The site on polyamine modulated factor 1 from Sauria posed a problem of covering oil while satisfying charge. Its helices presented a long stretch of aliphatic and aromatic side chains, interspersed with acidic and basic ones, and a two-helix minibinder of 69 residues had to complement both.

Target sequence: EIVPQKSCSSGTAAPPSNPSLEQLLDYIVDVSLRKIVEAGSYHRFAKCYSHLYKAQPELTKCVYNQLISHLQTSFREEIQDLKEEGNLSVLFKSLDELAEEEDIHSAVVPYLLKQHRFLQKAIKEKEEANSWLAEAVLAGRKRIADLQEEIRKSKEEWQAVAQEGQQIVSSLDEL

Starting binder: GKEELKEQVRGAEEEAHEAIEELKEQLEEIKEKSGASEEADQAISALDSLKRAVDRLARAIIELIEEAS

Predicted structure:
Amino acid sequence: EIVPQKSCSSGTAAPPSNPSLEQLLDYIVDVSLRKIVEAGSYHRFAKCYSHLYKAQPELTKCVYNQLISHLQTSFREEIQDLKEEGNLSVLFKSLDELAEEEDIHSAVVPYLLKQHRFLQKAIKEKEEANSWLAEAVLAGRKRIADLQEEIRKSKEEWQAVAQEGQQIVSSLDEL
Amino acid sequence: GKEELKEQVRGAEEEAHEAIEELKEQLEEIKEKSGASEEADQAISALDSLKRAVDRLARAIIELIEEAS
């Protein structure tokens, strides 16, 4: 069964042209998490665990999802602790005001825009490939169903011919 | 193999480090131009802690790859 995943996709907005320091931090965290997790993708995980994957594919997927979910949660909690421990929202607000007075602009924004566009393109390409594969699977299932119906009809036709032949033979025996 | 996967994770880790270092440079510029040394230094220290968090995440995924055999 193929389920559309559009309800779970979160589009990453392009960074603003003059983001706050806290916005830059959040964007770096999000991009870093996504790129590191993508490098350890399920496809690569399944290759490394080929024996378990072949024996129990659903268990392998479940283990991967739990491990990745735990790592993502632990990382997000570390970042939240970092923000709270240092009072970073207040600190960055003060520094943002100073940066604006000095007309200081982020050198990070062009890099983040490049990474954002790369990730958006990769997500879109995977979504299009999934949609194309889903259409191919449905078309294949329809072809199989059509062939099965043709086989069933052919069997019924052969059975009818055989039944008529048997009736003819039976009629001849009455003479 | 495994070594190529680990290399990709380390590459992503290095890219995160580069972004963090650029943000630190912005904070150094604010420090230099505004004289807000304590605030900028505290923010820079927090970014070093972020780098360590990124390293722990990358290392955990590398260890997951290692234990696949």

All structures and outcomes here were computed, so each verdict reflects a predicted interface and not a measured affinity. Each design was made from, and compared with, the best so far, called the parent. Residues belong to the binder unless marked as the target's.

## Design 1: Q8D+Q26R

With Q8D+Q26R, the binder was expected to bind more tightly. In the first helix, Q8 had hydrogen-bonded to target R44, and aspartate made this a salt bridge. Position 26 gave up target S106 to lie against target L21 and hydrogen-bond to the backbone of target H105. Charge pairing plausibly helped, though neither change was tested alone. Both entered the parent.

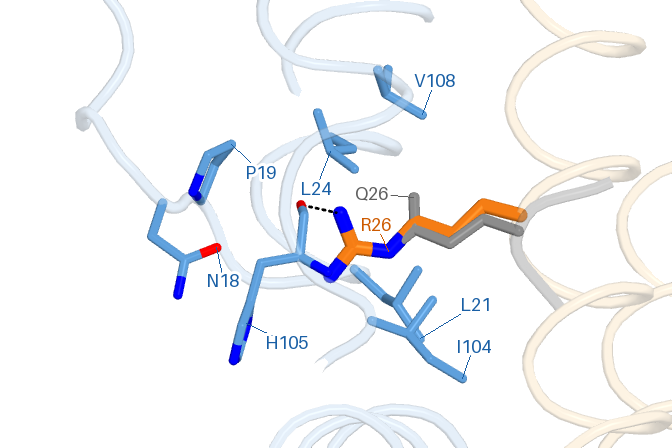
Q26R near target L21, I104 and H105, with the old side chain gray, the new one orange and target residues blue. Each close-up shows one of several predicted models, with close polar atoms joined by dashes; the text goes by what most predictions agree on, which may be fewer bonds.

## Design 2: D8K+R26F

The D8K+R26F variant was predicted to bind less tightly than the parent. Lysine replaced the salt bridge with a positive charge beside target R44. Phenylalanine touched target L21 and loop residues I104 to S106, but could not supply the backbone hydrogen bond. Either polar loss could explain the decline, and the parent stood.

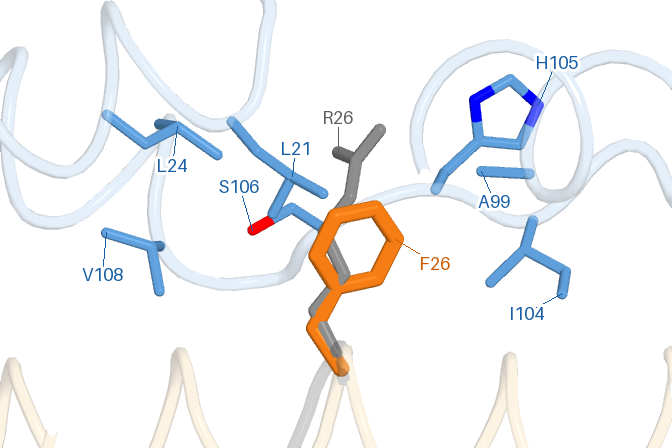
R26F beside target L21, I104, H105 and S106.

## Design 3: K2S+A60E

Predicted binding after K2S+A60E was about unchanged. Position 2 still met target Y49, and position 60, in the second helix, still met target L71, while L5 gained target F45. Keeping the same partners despite quite different chemistry suggested two permissive positions. Neither change was retained.

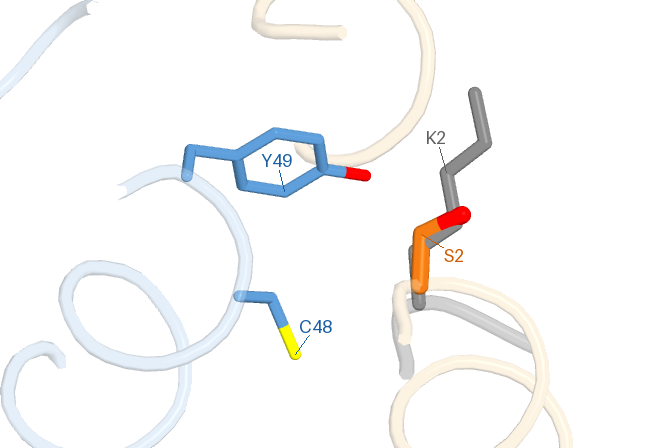
K2S beside target C48 and Y49.

## Design 4: A19I+S69Q

With A19I+S69Q, weaker binding was expected. A19 had contacted target I28 and Y111, whereas isoleucine kept only I28. Contacts shifted elsewhere too, with I20 gaining target I28 and L50 losing target V29. Position 69 had no lasting partner in either form, so an awkward fit of the β-branched isoleucine seemed the likelier cause. The pair was dropped.

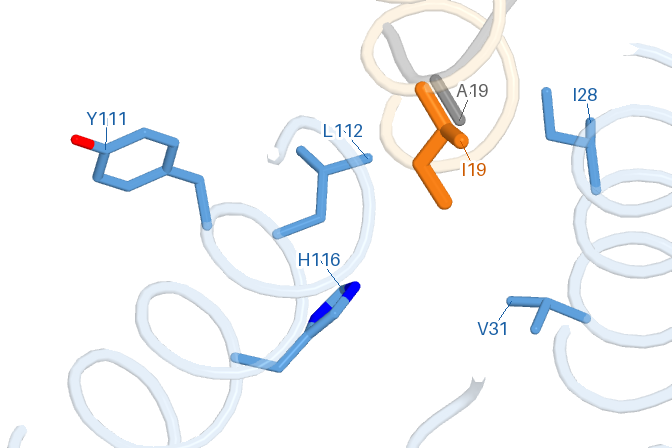
A19I among target I28, V31 and Y111.

## Design 5: L27Y+L64D

The L27Y+L64D variant was predicted to bind far less tightly and was discarded. In the parent, L27 had rested on target L21, and L64 on target Y64, L67 and I68. The variant could not be placed reliably, leaving its contacts unknown. Burying a carboxylate in that hydrophobic patch would probably be costly, although the bulkier tyrosine may also have interfered.

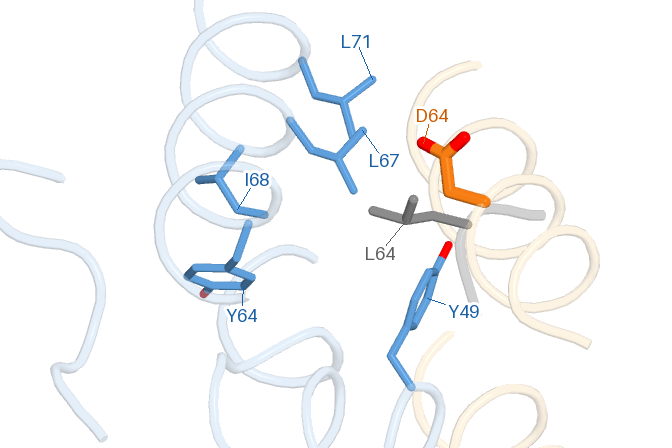
L64D with target Y64, L67 and I68.

## Design 6: A40D+S69M

Computed binding after A40D+S69M fell steeply, and the parent stayed. A40 had only grazed target L95, and S69 had lacked a steady partner. No dependable model of the complex emerged, but an acid beside a leucine was a more plausible liability than methionine at the binder's free end.

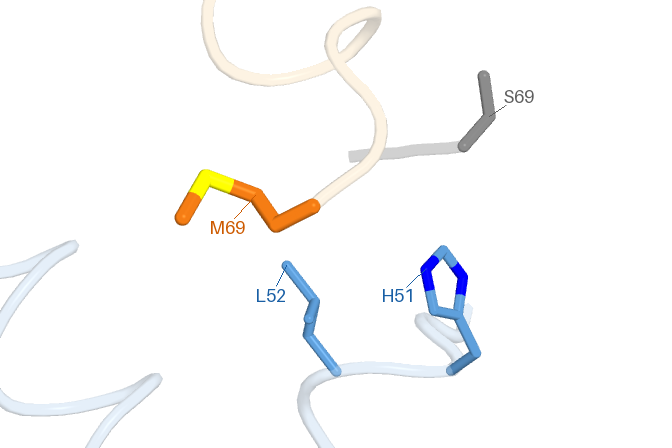
S69M near target H51 and L52, with the variant laid onto the earlier design's pose.

## Design 7: E39D+R56M

With E39D+R56M, the binder was expected to bind much less tightly. The shorter acid at 39 still lay against target L91 and L95. Methionine at 56, however, forfeited arginine's salt bridge to target E78 and scarcely reached that residue. The lost ion pair was the clearest candidate, though its effect was not isolated. Neither change was kept.

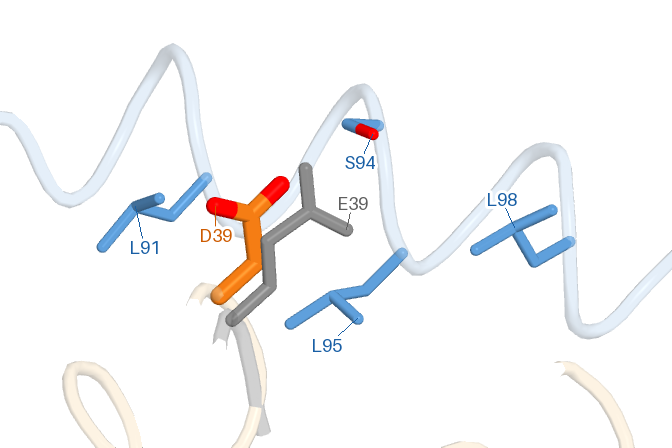
E39D beside target L91, S94 and L95.

## Design 8: D8Q+V54M

The D8Q+V54M variant was predicted to bind less tightly and was set aside. V54 had touched target F75, and methionine added target I28, V29 and S32. Meanwhile, glutamine reduced the salt bridge with target R44 to a hydrogen bond. Either the wider packing failed to repay that loss, or the larger side chain itself fitted poorly.

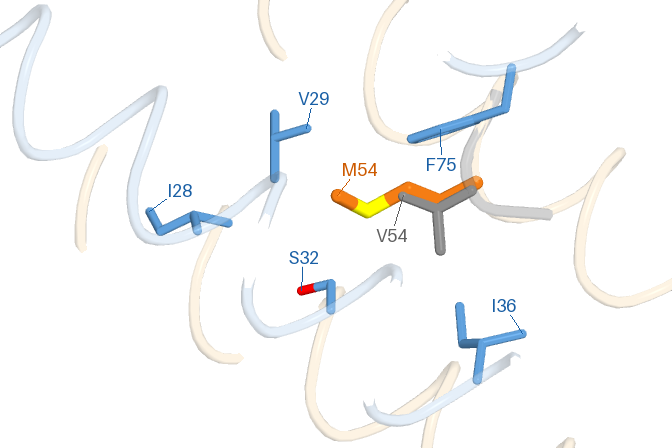
V54M among target I28, V29, S32 and F75.

## Design 9: Q42R+A43V

Modelled binding after Q42R+A43V was greatly reduced. Arginine kept target L91 and added a hydrogen bond to the backbone of target G86. Valine touched target L91, F92 and L95, where alanine had met only F92. Yet in the first helix, L23 lost target L24, and E29 and K33 lost target I104. Added bulk on one helix may have unseated the other. The parent remained.

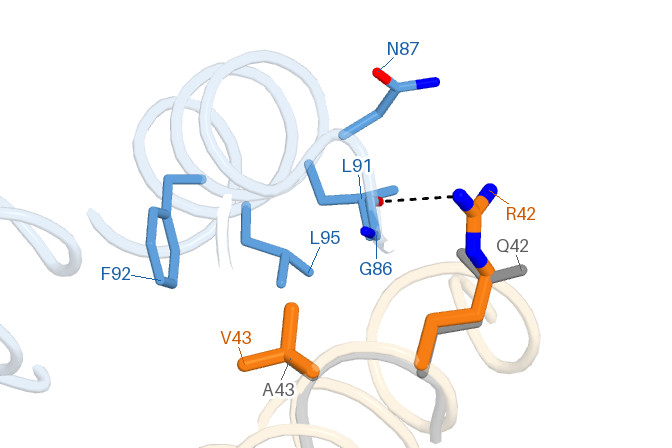
Q42R+A43V near target G86, L91, F92 and L95.

## Design 10: A19L+A60G

With A19L+A60G, tighter binding was expected. Leucine kept target I28 but not Y111, and glycine nearly let go of target L71. Elsewhere, A16 gained target S32, L57 gained target L33, and S49 lost target L82. Isoleucine at 19 had shown the same partner, so contacts alone did not explain the opposite outcomes. Leucine's better fit to a helix may have mattered, as may the accompanying changes. Both changes joined the parent.

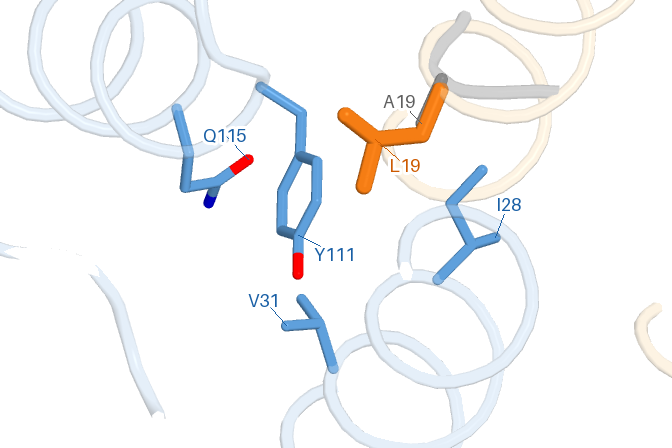
A19L among target I28, V31 and Y111.

## Design 11: I30M+A40Q

The I30M+A40Q variant was predicted to bind far less tightly and was not kept. Position 30 moved from target A99 to target L95, which glutamine at 40 now also pressed against. E39 lost that leucine, and L23 lost target L25. Crowding around target L95 was a reasonable inference, consistent with both replacements of A40.

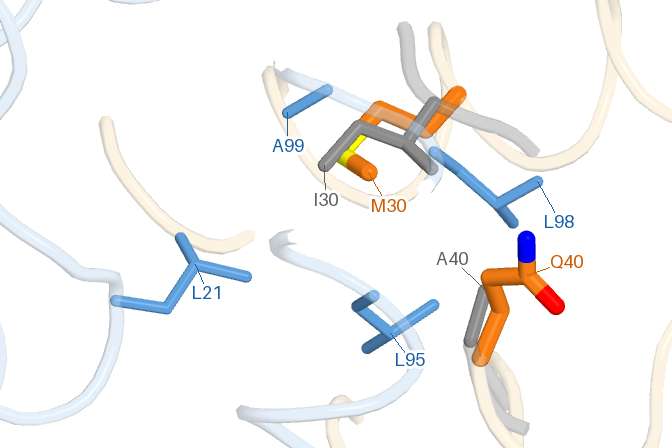
I30M+A40Q around target L95, L98 and A99.

## Design 12: A16G+L64Y

Predicted binding after A16G+L64Y was essentially unchanged, so the parent stood. Glycine loosened the contact with target S32. Tyrosine kept target L67 and exchanged target Y64 and I68 for F45. Unlike aspartate, an aromatic ring offered nonpolar surface, which probably suited this patch.

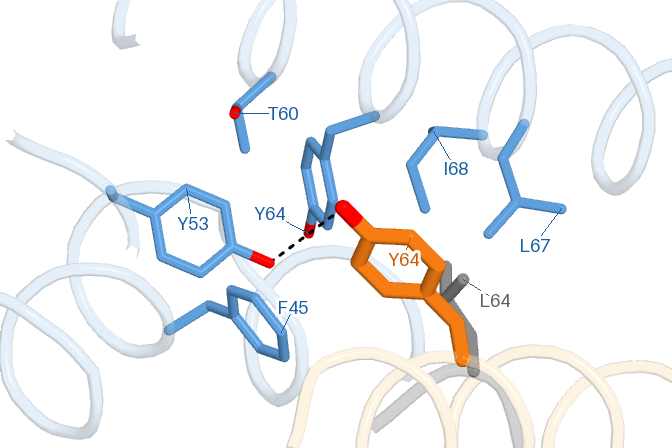
L64Y among target F45, Y64, L67 and I68.

## Design 13: A53M+A68W

With A53M+A68W, the binder was expected to bind about as tightly as before. Methionine added target I79 and L82 to F75 and E78, while tryptophan reached beyond target F45 to L52, V63 and L67. D8 lost its packing against target R44. The contacts did not show why broader coverage brought no net gain, and neither change was retained.

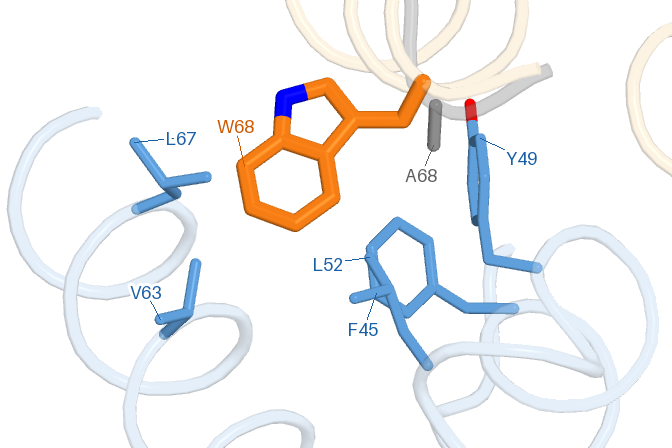
A68W among target F45, L52, V63 and L67.

## Design 14: L5V+A16G

The L5V+A16G variant was predicted to bind more tightly and became the parent. Valine kept target R44 but released target F45 and C48, and glycine only brushed target I28 and S32. I61 traded target V37 for L71, while L23 and L50 lost target L25 and I79, respectively. Smaller side chains may have let the helices settle differently. A16G had earlier appeared in a neutral pair, which hinted at L5V without isolating it.

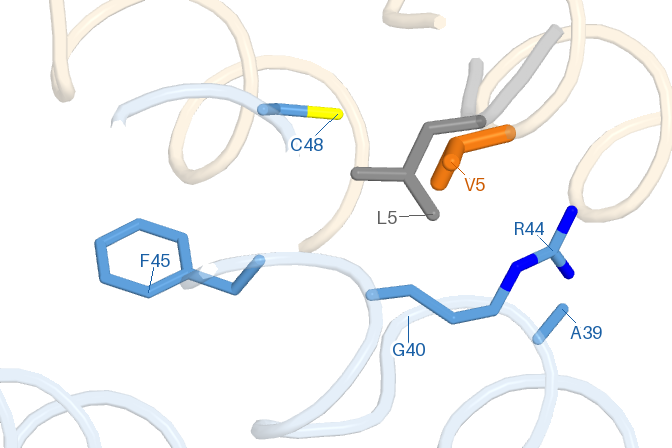
L5V beside target R44, F45 and C48.

## Design 15: L23A+I30Q

Computed binding after L23A+I30Q was about the same. Alanine kept target L24 but lost I28. Glutamine left target A99 and I104 for target L95, hydrogen-bonding to its backbone. E29 and K33 also lost target I104, while R26 gained a salt bridge to target D96. New polar bonds may have offset lost packing. The parent was kept.

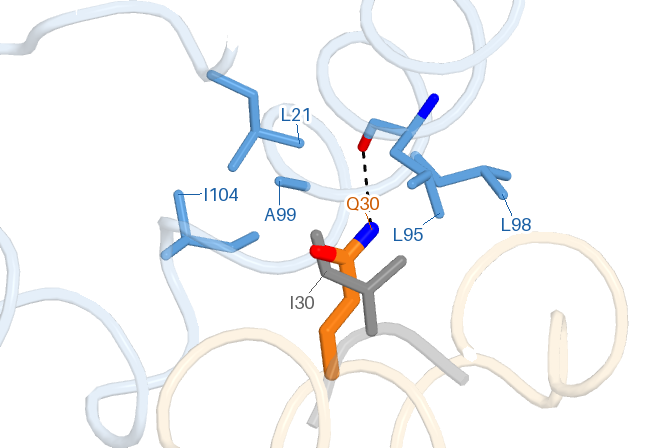
I30Q near target L95, A99 and I104.

## What the target asked of a binder

Design 14 was the best overall, carrying L5V+Q8D+A16G+A19L+Q26R+A60G, and was predicted to bind far better than the start.

Final binder: GKEEVKEDVRGAEEEGHELIEELKERLEEIKEKSGASEEADQAISALDSLKRAVDRLARGIIELIEEAS

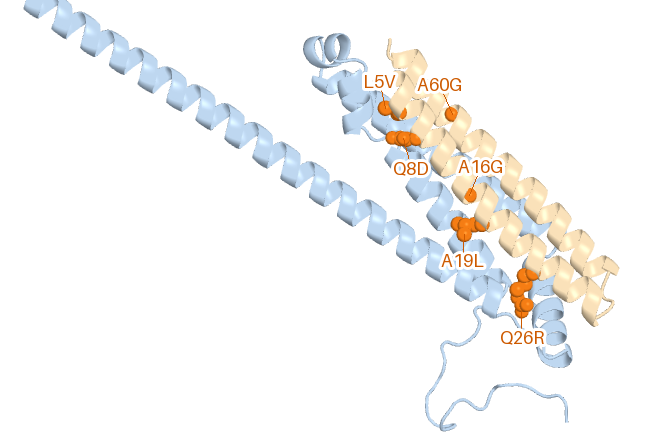
The final complex, with the target pale blue, the binder pale orange and side chains that differ from the start as orange spheres.

The predictions favored a hydrophobic face spanning both helices. L19, L23 and L27 covered target I28, L24 and L21, while V54, L57 and I61 gathered around target L71 and F75. Position 64 accepted leucine or tyrosine against target L67. Complementary charges accompanied this face: an acid at 8 for target R44, arginine at 56 for target E78, and E15, never varied, for target K35. Arginine at 26, near the target's I104 to S106 loop, also belonged to the best designs.

The models further favored small residues at 40 and 43, leucine over isoleucine at 19, and valine at 5 together with glycine at 16. With the caution that changes always came in pairs, they argued against breaking the salt bridges at 8 and 56, placing acids at 40 or 64, and crowding target L95. Extra contact from larger side chains was no assurance of better predicted binding.